# Designing a nanobody against a DUF1659 protein

The target is a DUF1659 domain-containing protein from Dialister: MAVKKEAYDVKVQIRFENGTNSYGKTAVKTMSLGQIKLGATDQELLDAGTALAGLSSMPLAGIRRIDTGDLVEG

The starting nanobody, numbered sequentially along its chain: EVQLQASGGGLVQAGGSLRLSCAASGRTSSRYVTAWFRQAPGKEREFVTAIFLSIGLTSYTDSVKGRFTISRDNAKNTVYLEMNSLKPEDTAVYYCATARASRVRGVLDPSQYDYWGQGTQVTVSS

The two are predicted to dock like this:
Amino acid sequence: MAVKKEAYDVKVQIRFENGTNSYGKTAVKTMSLGQIKLGATDQELLDAGTALAGLSSMPLAGIRRIDTGDLVEG
Amino acid sequence: EVQLQASGGGLVQAGGSLRLSCAASGRTSSRYVTAWFRQAPGKEREFVTAIFLSIGLTSYTDSVKGRFTISRDNAKNTVYLEMNSLKPEDTAVYYCATARASRVRGVLDPSQYDYWGQGTQVTVSS
């Protein structure tokens, strides 16, 4: 039987620049968006996340998609 | 080439409810973000709420969270704003506006929206 991932959640993180961390790299602060439609495309999520980043005055560092699923035997 | 028609405004007592509609026609698409803005006399147009039509993701200004609900019916090309527990401070002309989501870099900024409906007046008496 093949193993597959059964996705059940999608989250989007809007990542903002927040100074410099202890490694000399840009520190990051995140704003998480939940309750995302499972079928949402990467382009739709990038567009929405970028539009919503304007709610903060912090510089945008990036948009991250997180998919969560169970591994099961099909 | 998108036309928006806002409707549903009126006079209501404080604590009351109204439902606004924003019907779109022309070259509509689920790739749009549709927002409601409002403008009270002598004030700048301010963001109220938005919905990303393809994915249903919503955002609200803090003063309306828990009282207002934005929704859409993509089959009818219509966005709704249900306004509950209305306060005199909600009195304003309400405008719906839309643009392709890829063009909007900040939902709060009215200049980011390409198409605007005519306003509908909401008046909340004390």

All structures and binding effects here come from computation, and laboratory measurements could disagree with them.

## CDR3, CDR2 and the target's helical face

Trial 1. What does changing the binder's G to D at position 106 do?

Result: The edit is expected to help, and this design becomes the incumbent. Both residues only graze target A51 and G54 from CDR3. Elsewhere, binder F47 gains packing against target L55, and binder L108 against target G54. The benefit may be indirect, with the loss of a flexible glycine settling the loop.

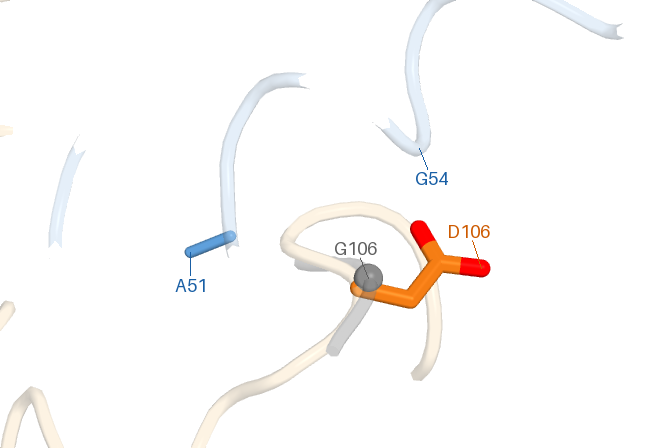
G to D at position 106, with the old residue in gray, the new in orange, and target A51 and G54 in blue. The close-ups each come from a single predicted structure, whose polar contacts are dashed; the text goes by what most predictions agree on, which may be fewer bonds.

Trial 2. How does I to V at position 55, in CDR2, fare?

Result: Computed binding goes down, so I55 stays. Valine keeps isoleucine's backbone hydrogen bond with target K37 and its packing against A40 and E44, and adds target L45. These contacts do not explain the loss.

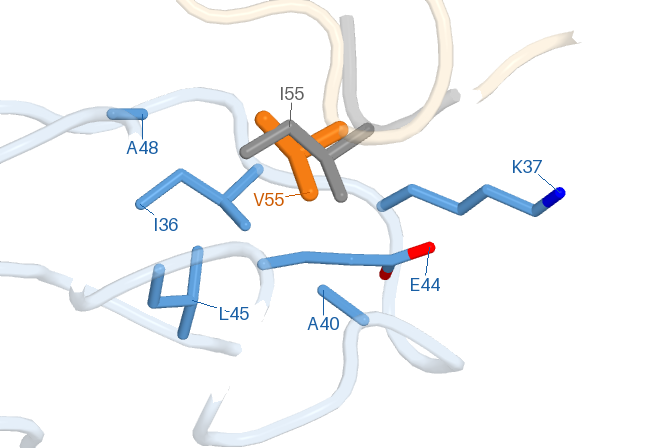
I to V at position 55, with target K37, A40, E44 and L45.

Trial 3. What follows from S to L at position 102, in CDR3?

Result: The predicted effect is strongly negative, and the edit is dropped. Serine only brushes target D47. The leucine variant cannot be placed reliably, leaving the cause unknown.

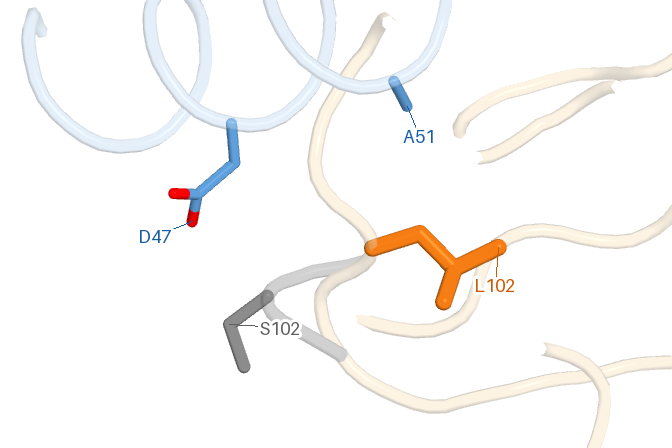
S to L at position 102, overlaid on the incumbent's pose near target D47 and A51.

Trial 4. What about V to Y at position 107, also in CDR3?

Result: It is predicted to weaken binding greatly, so V107 remains. Valine makes a backbone hydrogen bond with target A51 and nestles against A51, L52 and L55. A large ring may not fit this nonpolar patch, though the variant yields no dependable structure to check.

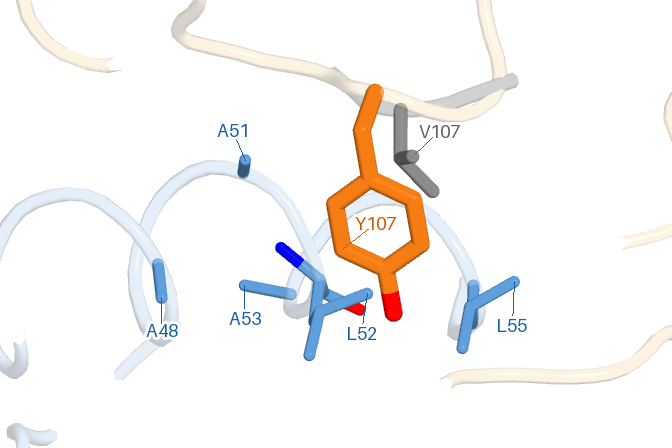
V to Y at position 107, overlaid on the incumbent's pose near target A51, L52 and L55.

Trial 5. What does reversing a charge, with D to R at position 106, do?

Result: This is expected to reduce affinity, and D106 is kept. Aspartate's faint contact with target A51 and G54 offers little explanation, and the arginine variant's placement is uncertain.

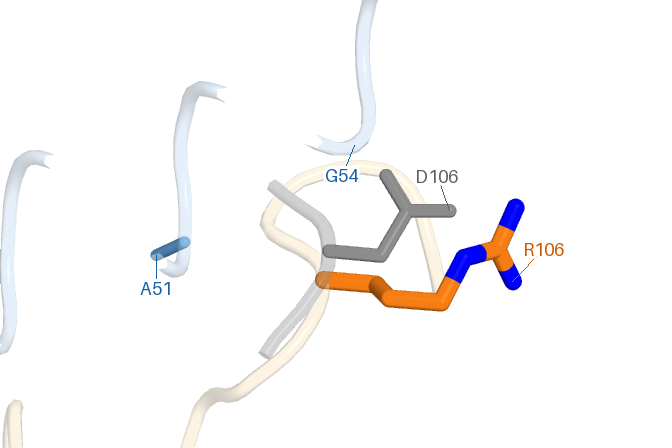
D to R at position 106, beside target A51 and G54.

Trial 6. How does CDR3 respond to L to Y at position 108?

Result: The edit is expected to hurt and is discarded. Leucine rests against target G54 and L55. That surface may prefer an aliphatic side chain to a ring with a polar tip, but tyrosine's contacts cannot be assigned with confidence.

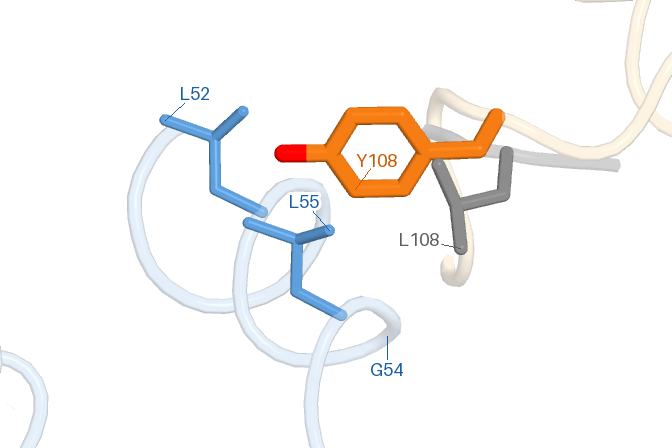
L to Y at position 108, with target L52, G54 and L55.

## CDR2 and the target's loop, helix and strand

Trial 7. What happens with I to Y at position 55?

Result: Computed binding goes down sharply, and the incumbent stands. Isoleucine lies against target A40 and E44 while its backbone bonds to target K37. The variant has no trustworthy pose, so disruption of that pairing by the ring is only a possibility.

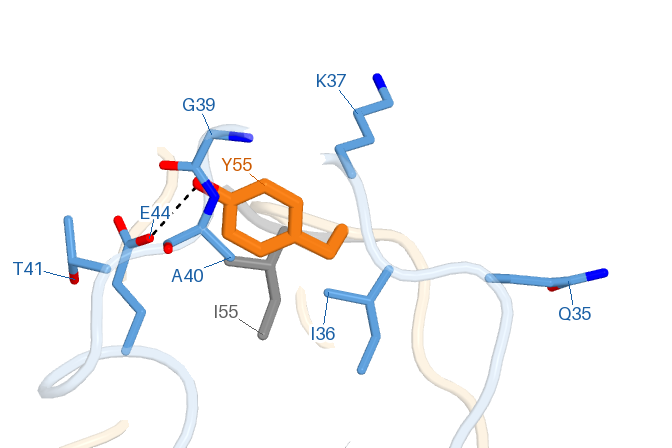
I to Y at position 55, with target K37, A40 and E44.

Trial 8. What is the effect of F to L at position 52?

Result: It is expected to reduce affinity substantially, so F52 stays. Phenylalanine covers target A48, A51 and L52, where small alanines plausibly leave room for a broad ring. Leucine may fill that space poorly, although its binding arrangement is unresolved.

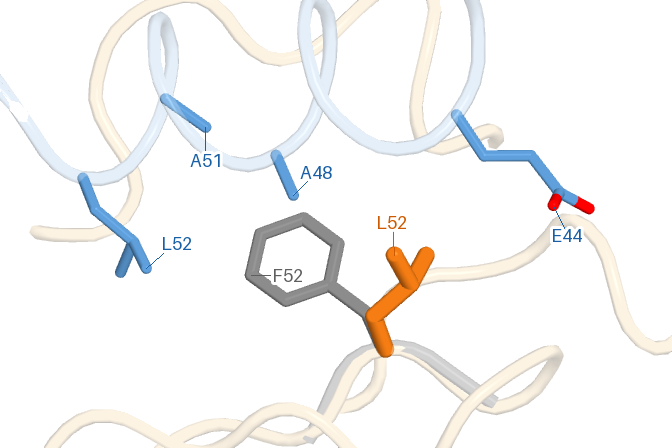
F to L at position 52, overlaid on the incumbent's pose near target A48, A51 and L52.

Trial 9. How does S to R at position 54 turn out?

Result: The edit is predicted to strengthen binding and joins D106 in the incumbent. Serine hydrogen bonds to target E44. Arginine packs against E44, forms a salt bridge with it, and hydrogen bonds to the backbone of target G39. These gains appear to outweigh both the nearby positive charge of target K37 and the loss of packing between binder V104 and target A51.

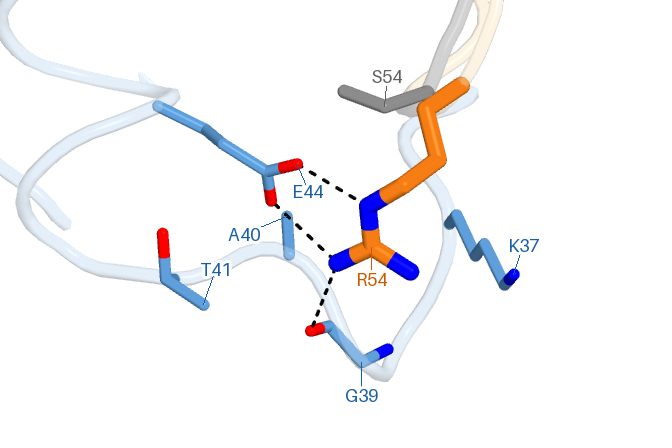
S to R at position 54, with target K37, G39 and E44.

Trial 10. What does L to Y at position 57 do?

Result: The predicted effect is negative, and the edit is set aside. Leucine touches target V12, L33, I36 and L52, whereas tyrosine keeps only L33 and L52. Binder R54 loses its bond to target G39 along with its closeness to K37, and binder F47 loses target L55. New packing of binder I55 on target L45 and binder V104 on target A51 apparently does not compensate.

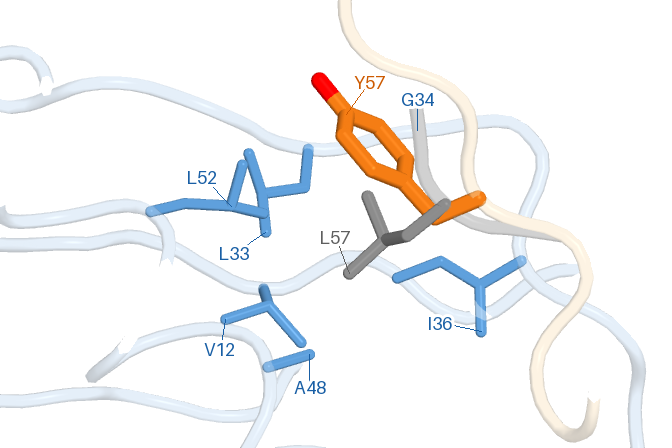
L to Y at position 57, with target V12, L33, I36 and L52.

Trial 11. What does L to I at position 57 do?

Result: Computed binding goes up, and I57 enters the incumbent. Isoleucine keeps target L33 and I36 but gives up V12 and L52, so contacts alone do not explain the gain. Its branch close to the backbone may suit the local shape better.

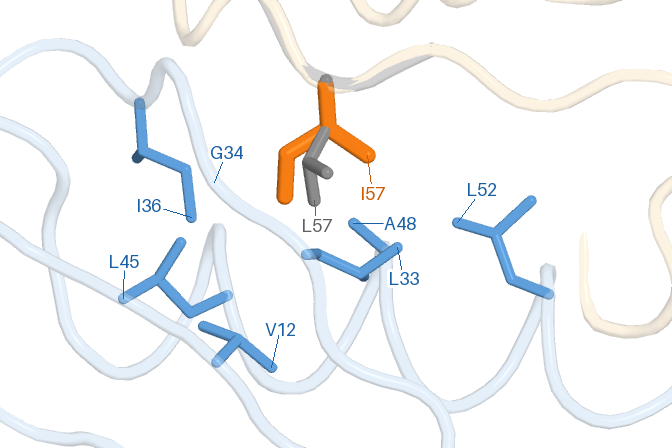
L to I at position 57, with target V12, L33, I36 and L52.

Trial 12. With R54 and I57 now in the binder, how does I to V at position 55 fare?

Result: It is again expected to hurt, so I55 is retained. As before, valine preserves the backbone bond to target K37 and the packing on A40 and E44, while adding L45. The repeat suggests that isoleucine's extra carbon matters in a way these contacts do not reveal.

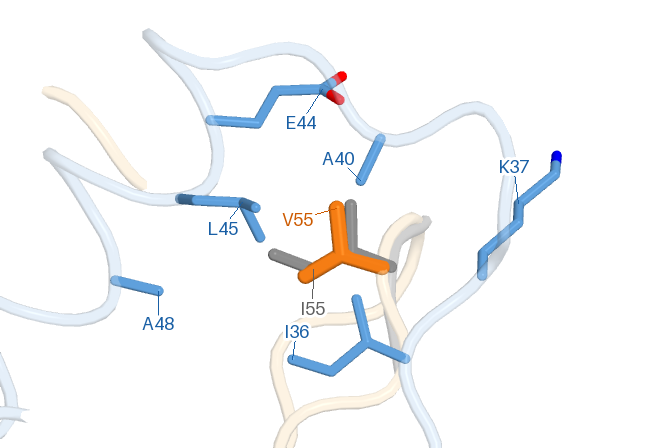
I to V at position 55, among target K37, A40, E44 and L45.

Trial 13. What comes of S to F at position 59?

Result: It is predicted to weaken binding markedly, and S59 stays. Serine sits against target L52, and phenylalanine also reaches M31 and L55. Binder V104 regains target A51, but binder F47 loses target L55 and binder L108 loses target G54. The ring may make its contacts by displacing more useful ones.

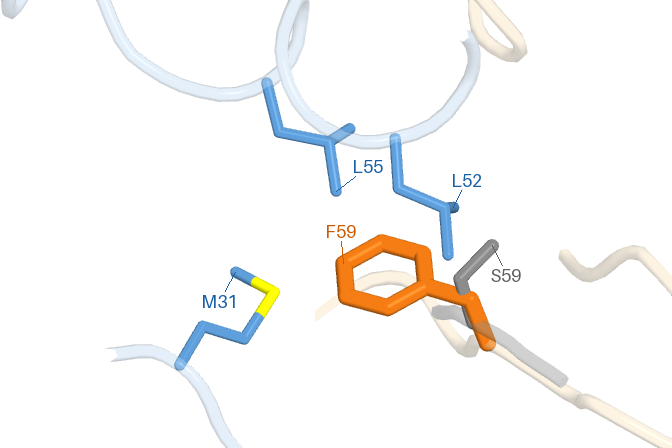
S to F at position 59, with target M31, L52 and L55.

## CDR3 at the rim of the interface

Trial 14. What is the effect of R to T at position 105?

Result: The edit is expected to reduce affinity and is not kept. Both residues merely skim target T50 and A51, so the contacts give no reason. Lost length or positive charge could be responsible.

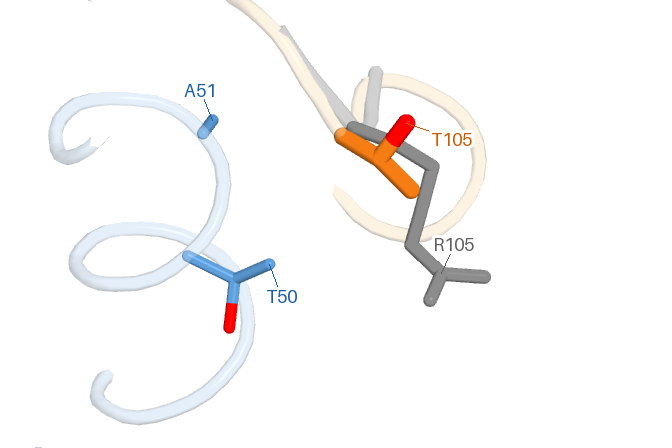
R to T at position 105, beside target T50 and A51.

Trial 15. How about R to K at position 105?

Result: Computed binding is about the same, and R105 remains. Lysine lightly touches target T50 and A51, as arginine does, and also D47. Together with the threonine trial, this suggests a preference for a long, positive side chain.

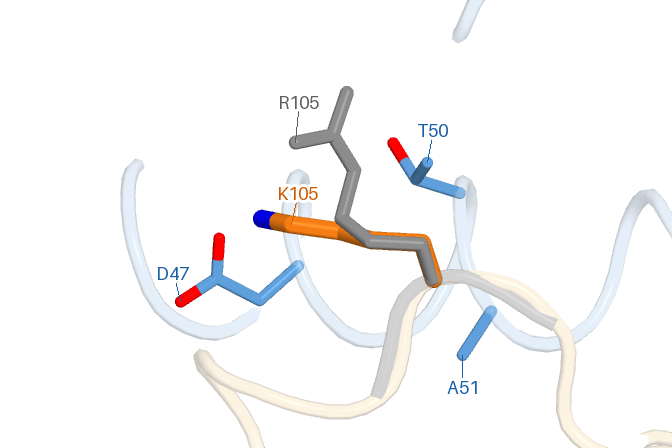
R to K at position 105, beside target D47, T50 and A51.

Trial 16. What happens with S to G at position 102?

Result: The predicted effect is roughly neutral, so the incumbent holds. Glycine, like serine, scarcely meets target D47, suggesting that the hydroxyl contributes little.

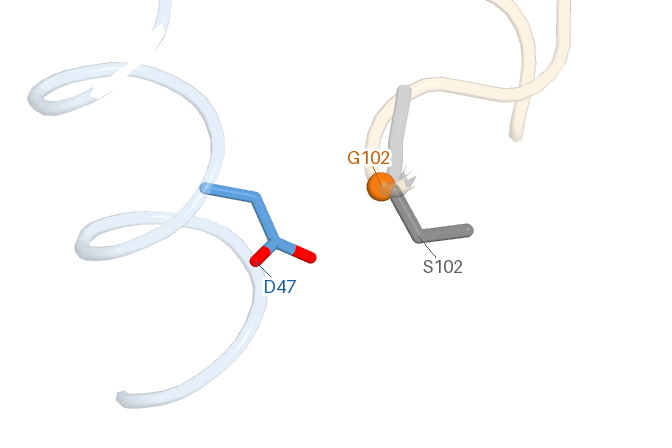
S to G at position 102, near target D47.

Trial 17. What happens with S to Y at position 102?

Result: Predicted affinity is essentially unchanged, and S102 stays. Tyrosine, too, only grazes target D47. Since this large ring is tolerated, size alone cannot explain the earlier loss with leucine.

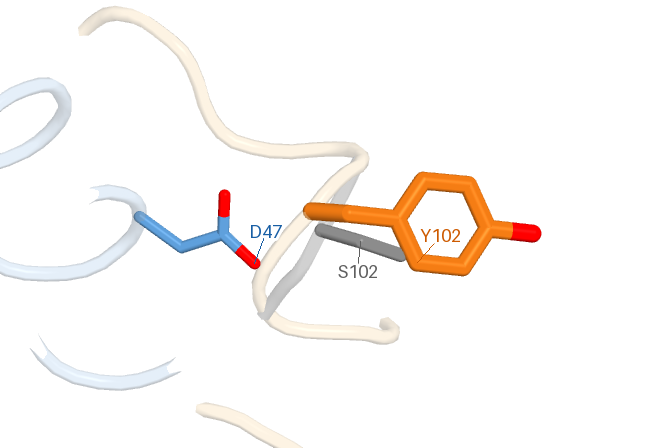
S to Y at position 102, near target D47.

## The interface as a whole

The best design carries G to D at position 106, S to R at position 54 and L to I at position 57. Its computed binding is far better than that of the starting nanobody, and its interface is predicted with moderate confidence.

Its sequence: EVQLQASGGGLVQAGGSLRLSCAASGRTSSRYVTAWFRQAPGKEREFVTAIFLRIGITSYTDSVKGRFTISRDNAKNTVYLEMNSLKPEDTAVYYCATARASRVRDVLDPSQYDYWGQGTQVTVSS

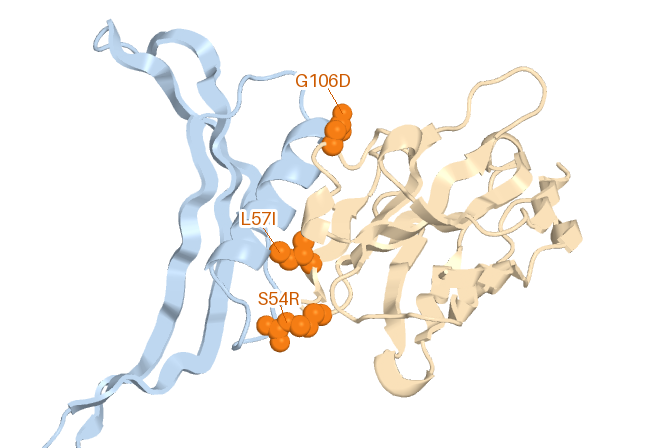
The final complex, with the target in pale blue, the binder in pale orange, and side chains that differ from the start as orange spheres.

The predictions favor a binder that covers the target's nonpolar helical face with closely fitting side chains. Binder F52 supplies an aromatic ring against target A48, A51 and L52, while aliphatic V107 and L108 cover the target from A51 to L55. Small S59 and framework F47 complete this patch on the binder, although F47 is not tested by any edit.

In CDR2, the predictions favor isoleucine at positions 55 and 57, and arginine at 54 to reach target E44 and G39. Backbone hydrogen bonds link binder I55 to target K37 and binder V107 to target A51. At the binder's rim, aspartate is preferred to glycine or arginine at 106, and arginine or lysine to threonine at 105.

The predictions disfavor new aromatic rings at binder positions 55, 57, 59, 107 and 108, trimming F52 or I55, and leucine at 102. On this target, how a side chain fits appears to matter more than how many residues it touches.